Mutations in a minibinder against a pentatricopeptide repeat protein

The target is a pentatricopeptide repeat-containing protein from Bdelloidea.

Target sequence: MGMQAIALFHQIPRELLGEATYVCALNACSHSGLVGEARLIFKNIEMKTMRIYSTMIDCLSRASAFDQAQELIDEYERNHSPESTMYMALLSGARNAKNVYLSQNIYDRMKKLFPERKDPLVSAAVLLANVYASSVQRNPIENPD

Starting binder sequence: MKEKIKLALFALIFMMLYVSADELIPTLKKVSEKYEKAKKVFDFIVKNYGDDEKIDENIAKVFDDFTEEDLKETLKLLLENI

Folding the sequences together gives this model.
């Protein structure tokens, strides 16, 4: 289970800890539903990179803790430009929760924030289409290649 | 030091196995292409994929013939590719 992986993480020597090890640990917590453990690990990271923030936001989004995920986005944005990856994590979580309203809201916010970022917006549109398809018997008209 | 590096490798492999084999297997393949001795780890994971108990029980033995330098190189390459 994920608890075995997290126990091993805590045994990693400090000199070997870094962005990659933190991202792996947070992902393991995310897939194990261990949100409390993820928050403790995140809190104790000294140098939080964009990748670390994005991973923690994904963890919270998977647990449907969307308010907490938004708080981390806001925290990051105090000193950094918005990152589409963080909003994609929110959208992915909203889609997994089958929340059409929230998924649409996040997509609309991404269009406002990233109007010239075509690749992220296309990916977001596909996720949104999947949410609508799962709430209706008919498949979406778009057929991705 | 050797045992500490082994623990880090176990932790990384196990964490990635839990998240997604779709990410772990390509990463191990890249590592084994860059460092032939790491191919033993790759072959073990691929052979036993889906059997978490067998991996958990036997992964330490995969590293028995690795020197400390072998473990350091494997860890470095794994960290560089995740």
């Amino acid at each position: 289970m994920g608890m075995q992986a997290i126990a091993l993480f805590h045994q990693i020597p400090r000199e070997l800890l870094g962005e990659a090890t933190y991202v792996c640990a947070l992902n393991a917590c995310s897939h194990s539903g261990l949100v409390g453990e993820a928050r403790l690990i995140f809190k104790n990271i000294e140098m939080k990179t964009m990748r670390i923030y994005s991973t923690m936001i994904d963890c919270l989004s998977r647990a449907s803790a969307f308010d907490q995920a938004q708080e981390l986005i806001d925290e990051y944005e105090r000193n950094h430009s918005p990152e589409s990856t963080m909003y994609m994590a929110l959208l992915s979580g909203a889609r997994n929760a089958k929340n059409v309203y929230l998924s649409q809201n996040i997509y609309d916010r991404m269009k406002k924030l990233f109007p010239e970022r075509k690749d992220p917006l296309v990916s977001a549109a596909v996720l949104l289409a999947n949410v609508y398809a799962s709430s209706v018997q008919r498949n979406p008209i778009e057929n991705p290649d | 030091m050797k045992e500490k590096i082994k623990l880090a490798l176990f932790a990384l492999i196990f964490m990635m196995l839990y998240v997604s084999a779709d990410e772990l297997i390509p990463t191990l393949k890249k590592v084994s292409e860059k460092y032939e001795k790491a191919k033993k780890v790759f072959d073990f994971i691929v052979k036993n994929y889906g059997d978490d108990e067998k991996i958990d029980e036997n992964i330490a033995k995969v590293f028995d013939d690795f020197t400390e330098e072998d473990l350091k190189e494997t860890l470095k390459l794994l960290l560089e590719n995740i």

All structures and binding outcomes described here are computed predictions for the interface, not measurements.

The first step puts valine in place of the binder's Ala11, which lies in the first helix against target Leu8 and Ile12. With valine present, the binder is predicted to underperform the starting design. No reliable bound arrangement emerges, possibly because a branched side chain needs more room than this site offers.

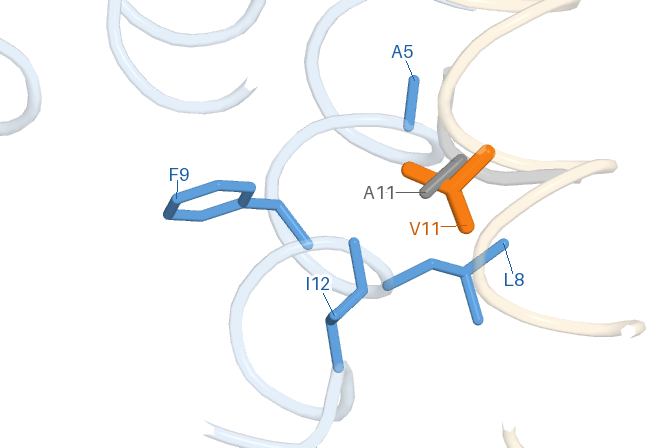
Valine in place of Ala11 near target Ala5, Leu8, Phe9 and Ile12, with the old side chain gray, the new one orange and target residues blue. Here and below, any dashes link polar atoms that lie close in one sampled model; a bond that most other predictions lack is treated as absent in the text.

The second step tries isoleucine in place of Leu71, a residue of the binder's fifth helix with no lasting target contact. The computed effect is unfavorable for binding. The binder's placement becomes uncertain, and the contacts do not explain why.

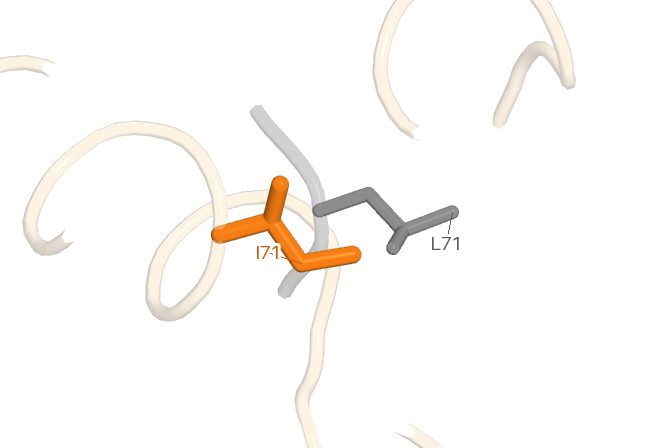
Isoleucine in place of Leu71, with no target residue near enough to show.

The third step combines tryptophan in place of Phe10, which grazes target Leu8, with serine in place of Leu12, which rests on target Thr21 and Cys24. Once both enter the first helix, modelled binding becomes weaker. The complex is too uncertain to interpret, and either the larger ring or the lost nonpolar surface could be responsible.

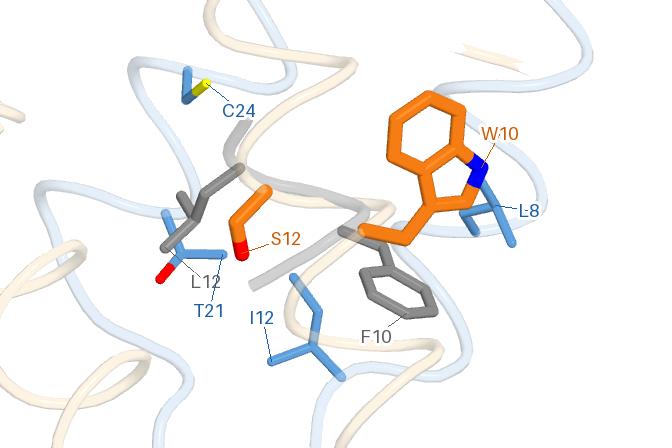
Tryptophan in place of Phe10 and serine in place of Leu12, with target Leu8, Ile12, Thr21 and Cys24.

Farther along that helix come tryptophan in place of Met15 and leucine in place of Tyr18. The methionine sits among target Ala5, Phe9, Cys24, Ala25 and Ala28, while the tyrosine covers target Met1 and Gly2. The predicted outcome is a loss of affinity, with no dependable binding geometry. A rigid indole may fit poorly where flexible methionine nestles, though the two mutations are not tested separately.

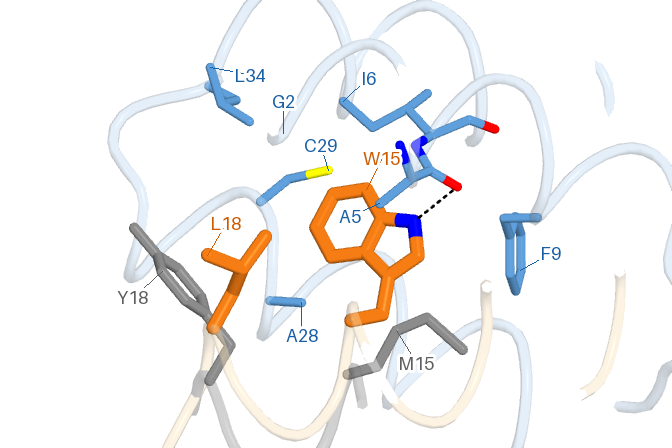
Tryptophan in place of Met15 and leucine in place of Tyr18, with target Gly2, Ala5, Ile6, Phe9, Ala28, Cys29 and Leu34.

The fifth step, still on the starting design, puts threonine in place of Leu12, opposite target Thr21 and Cys24. This variant is predicted to outbind its parent and becomes the best design so far. Threonine only brushes those two residues, but binder Met16 now lies against target Cys24. The shorter side chain may let this neighbor settle onto the target.

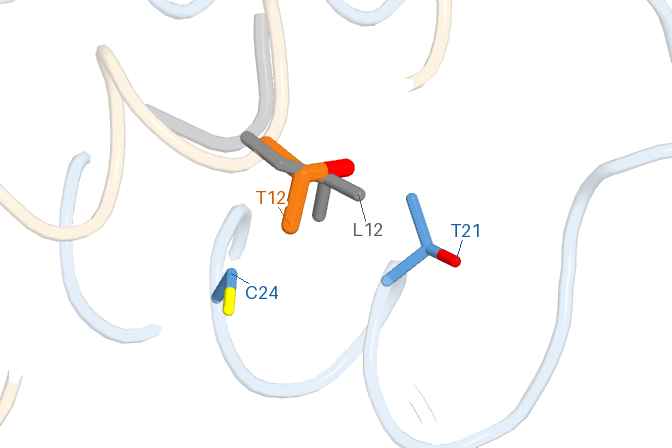
Threonine in place of Leu12, with target Thr21 and Cys24.

With Thr12 carried forward, the next mutation is phenylalanine in place of Ile82. This terminal loop residue touches target Ala20 and Cys24 and has a backbone hydrogen bond to target Arg51. The computed effect is strongly unfavorable, and the binder cannot be placed reliably. The aromatic ring may be too bulky to seat the end of the chain.

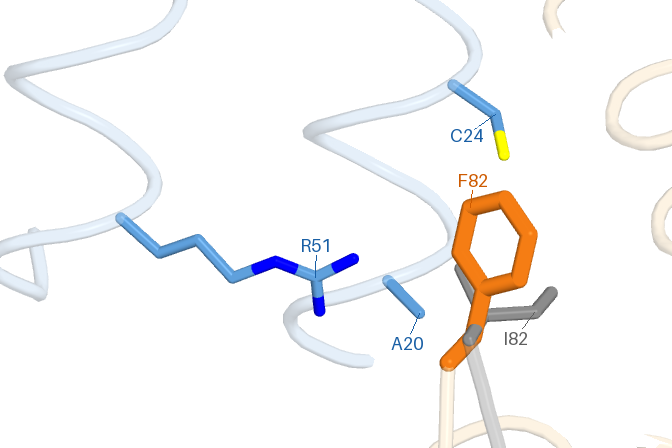
Phenylalanine in place of Ile82, with target Ala20, Cys24 and Arg51.

The seventh step puts methionine in place of Lys4, which leans on target Pro13 from the start of the first helix. Once it is introduced, predicted binding becomes much weaker. No clear complex forms in the model. Methionine is similarly long but uncharged, so a lost attraction to nearby target Glu15 is a plausible cause.

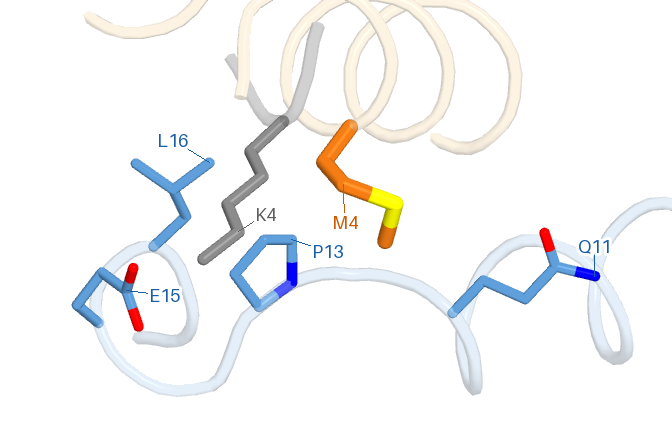
Methionine in place of Lys4, with target Gln11, Pro13, Glu15 and Leu16.

Valine in place of Ala11 is then tried alongside Thr12, in a design where the alanine still meets target Leu8 and Ile12. The predicted outcome is a large loss of affinity. The geometry is again unresolved, which suggests that shortening the neighboring side chain makes no room for valine.

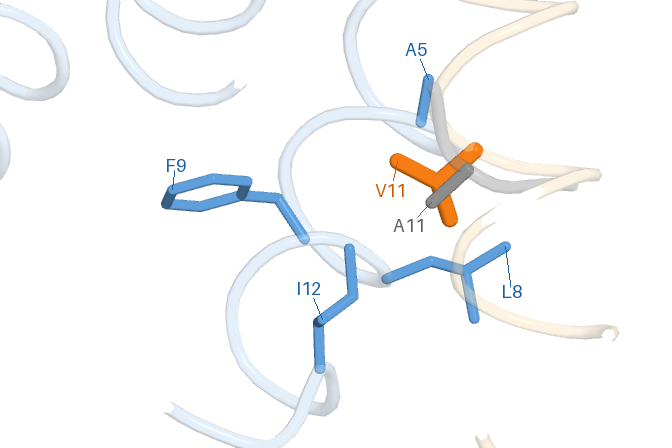
Valine in place of Ala11, with target Ala5, Leu8, Phe9 and Ile12.

The ninth step puts methionine in place of Ile5, a first-helix residue that skims target Leu16. With this mutation, the binder is expected to fall far short of the best design so far. Its position on the target is poorly defined. So light a contact hardly explains the loss, although a compact, branched side chain may pack better here.

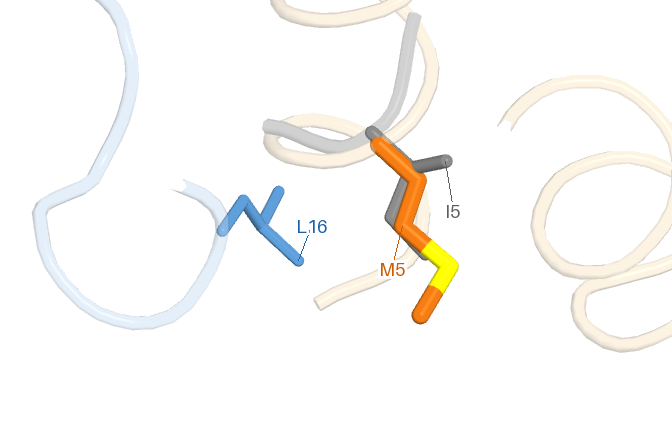
Methionine in place of Ile5, with target Leu16.

One helical turn along comes glutamate in place of Ala8, whose methyl group contacts target Ile12 and Leu16. The modelled effect is highly unfavorable for binding, and no trustworthy arrangement results. Glutamate probably brings both excess bulk and a poorly solvated charge to a close, nonpolar contact.

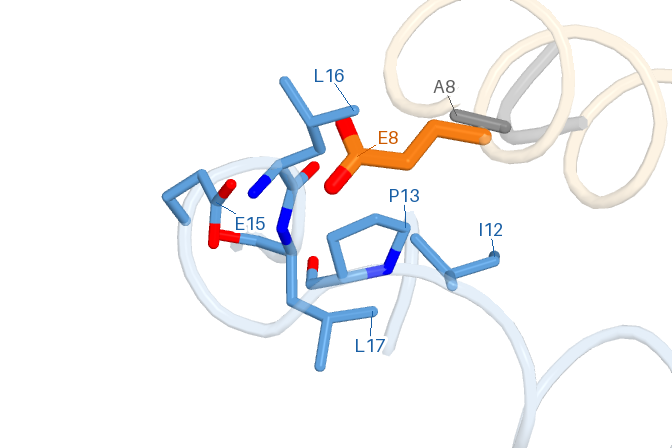
Glutamate in place of Ala8, overlaid on the earlier design's pose, with target Ile12, Pro13, Glu15, Leu16 and Leu17.

The eleventh step puts proline in place of Met15, the residue surrounded by target Ala5, Phe9, Cys24, Ala25 and Ala28. Once proline is introduced, the design is predicted to become a far weaker binder, without a settled position. Proline lacks a backbone amide hydrogen and has little reach, so it likely distorts the helix and leaves the pocket unfilled.

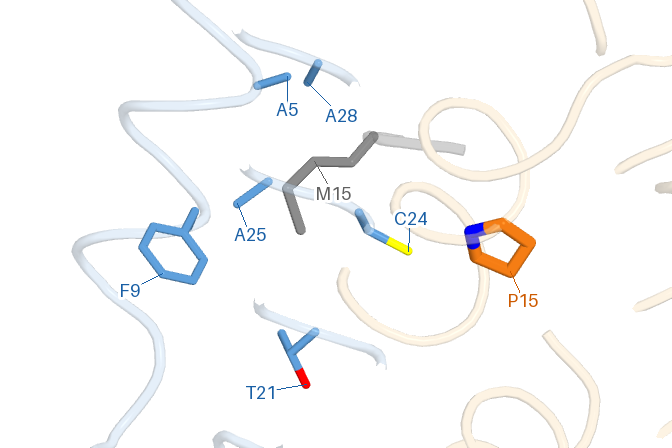
Proline in place of Met15, overlaid on the earlier design's pose, with target Ala5, Phe9, Thr21, Cys24, Ala25 and Ala28.

Next is tyrosine in place of Leu75, which only just reaches target Leu16 from the fifth helix. The predicted outcome is a gain of affinity, and the mutation is kept. Tyrosine lies against target Leu16 and forms a hydrogen bond to its backbone. The longer side chain seems to span the gap, offering a ring for packing and a hydroxyl for the main chain.

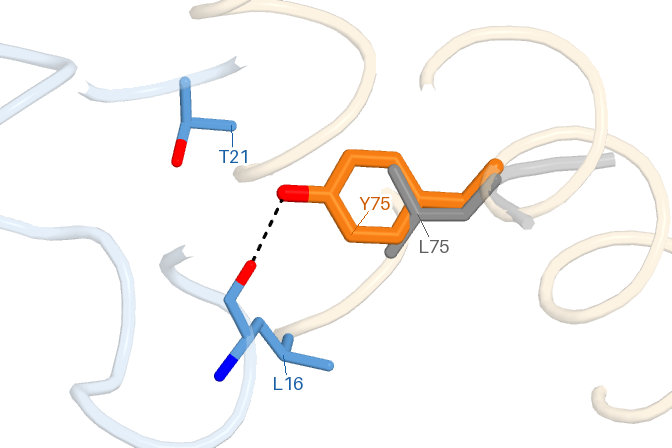
Tyrosine in place of Leu75, with target Leu16 and Thr21.

The thirteenth step puts leucine in place of Ile5, still in glancing contact with target Leu16. With leucine present, the binder is predicted to roughly match the best design so far, so isoleucine stays. Leucine meets target Leu16 more fully, to no evident benefit. Either branched isomer seems acceptable where methionine fares poorly.

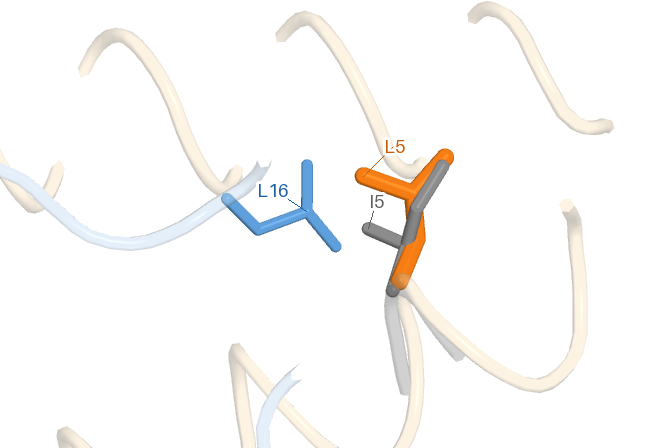
Leucine in place of Ile5, with target Leu16.

The following step puts alanine in place of Asp56, a fourth-helix residue with no persistent target contact. The computed effect is favorable for binding, and Ala56 joins Thr12 and Tyr75. Alanine makes no steady contact either, but those of the first helix shift. Binder Ile5, Leu7 and Phe14 gain packing with target Leu16, Leu8 and Met1, respectively, while binder Ala8, Ala11 and Tyr18 lose it with target Leu16, Ile12 and Met1. The benefit may be indirect, through helix stability or charge, and the contacts do not settle the matter.

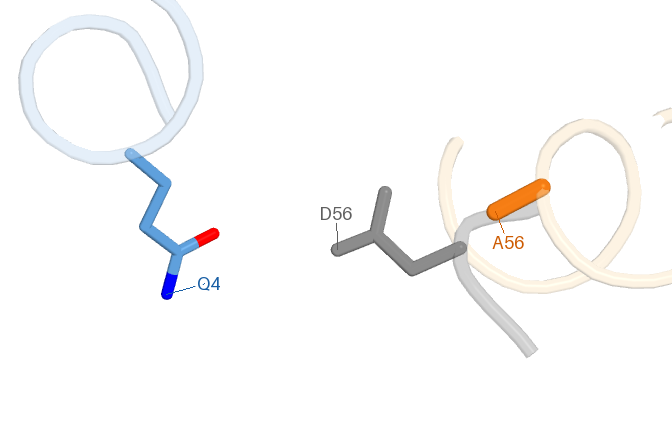
Alanine in place of Asp56, with target Gln4.

The fifteenth step pairs glutamine in place of Ala11, now touching target Leu8, with alanine in place of Leu79, which covers target Ala20 from the fifth helix. Once both are introduced, predicted binding becomes far weaker and the bound geometry doubtful. Crowding by glutamine would agree with the valine results, but losing the leucine contact could matter as much.

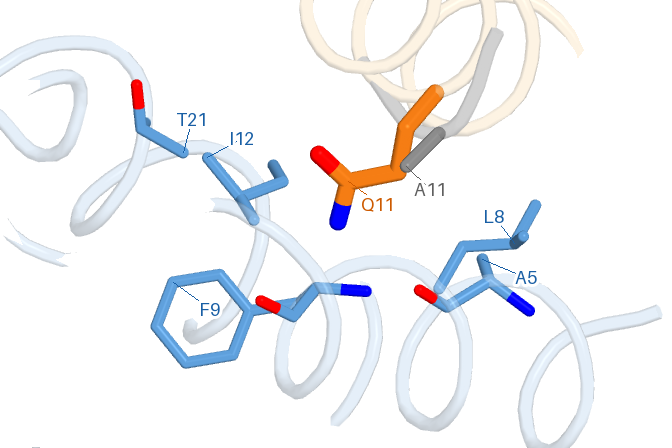
Glutamine in place of Ala11, with target Ala5, Leu8, Phe9, Ile12 and Thr21.

The first helix next receives valine in place of Met16, which contacts target Cys24, and glutamine in place of Val19, which contacts target Asn27, Ala28 and His31. The predicted outcome is a large loss of affinity. The new valine scarcely reaches Cys24, and glutamine keeps only Asn27. Binder Ala8, Ala11 and Tyr18 recover the contacts lost when Ala56 arrives, while binder Ile5, Leu7 and Tyr18 lose packing with target Leu16, Leu8 and Ala28. Thinner nonpolar packing is a likely cause, though neither mutation can be singled out.

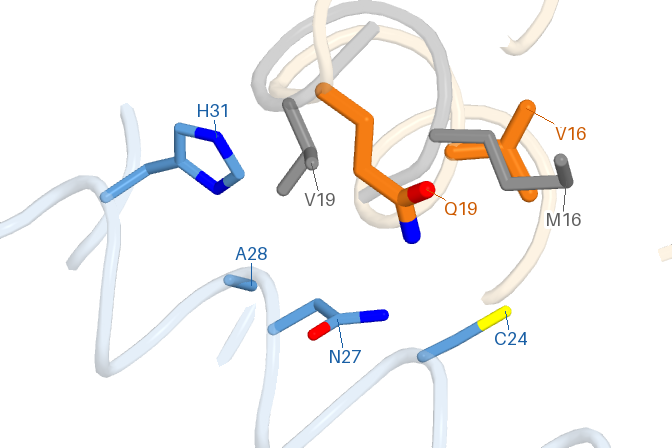
Valine in place of Met16 and glutamine in place of Val19, with target Cys24, Asn27, Ala28 and His31.

The seventeenth step combines valine in place of Phe10 with threonine in place of Tyr18. The phenylalanine rests on target Leu8, and the tyrosine contacts target Gly2, Ala28, His31 and Ser32, with a hydrogen bond to the serine. With this pair, the binder is predicted to outbind the best design so far, and both are kept. Valine has no stable target contact, whereas threonine touches target Met1 and Ala28 and makes a backbone hydrogen bond to His31. Binder Ala11 regains target Ile12, binder Phe14 adds target Gln4 and Ala5, and binder Leu7 leaves target Leu8. Smaller side chains may let the helix seat more closely, but the credit belongs to the pair.

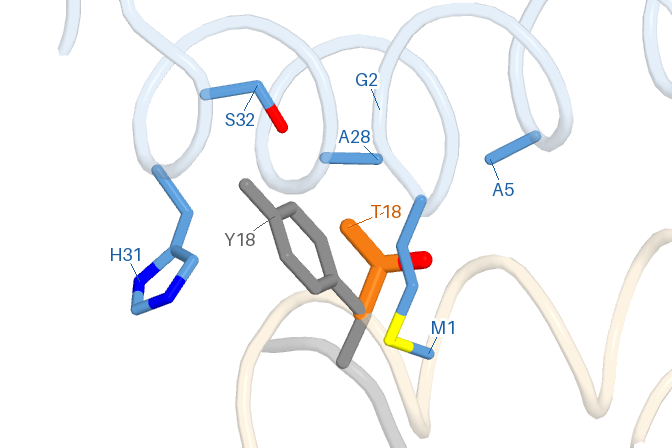
Threonine in place of Tyr18, with target Met1, Gly2, Ala5, Ala28, His31 and Ser32.

The best design overall carries Val10, Thr12, Thr18, Ala56 and Tyr75. It is predicted to bind far better than the starting design, and its interface is modelled with confidence.

Final binder sequence: MKEKIKLALVATIFMMLTVSADELIPTLKKVSEKYEKAKKVFDFIVKNYGDDEKIAENIAKVFDDFTEEDLKETYKLLLENI

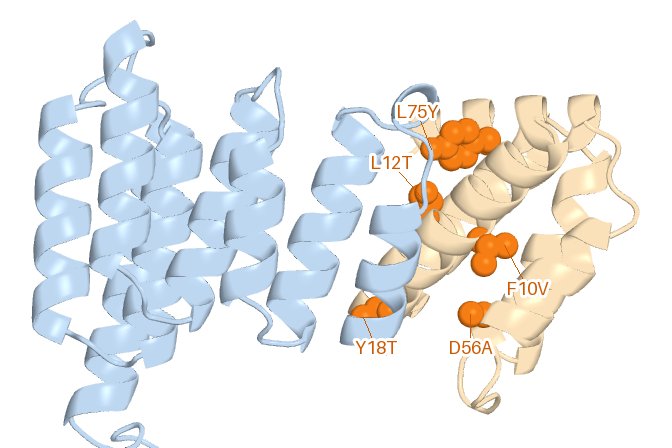
The whole final complex, with the target pale blue, the binder pale orange and side chains that differ from the start as orange spheres.

The predictions favor a binder whose first helix presents a closely fitted, mostly nonpolar face. Binder Met15 fills the pocket of target Ala5, Phe9, Cys24, Ala25 and Ala28, and binder Phe14 spreads over target Met1, Gln4, Ala5 and Leu8. Alanine suits binder positions 8 and 11, and threonine suits position 12 and, together with Val10, position 18. Binder Met16 and Val19 extend the packing to target Cys24 and Asn27, while Lys4 forms a salt bridge with target Glu15. Near the binder's C terminus, the models favor Tyr75 for reaching the backbone of target Leu16, with aliphatic Leu79 and Ile82 over target Ala20.

The same predictions argue against larger side chains at binder positions 8 and 11, proline at 15, methionine at 4 or 5, phenylalanine at 82, and valine at 16 combined with glutamine at 19. Positions away from the interface also deserve attention, since alanine is favored over aspartate at 56 and leucine over isoleucine at 71.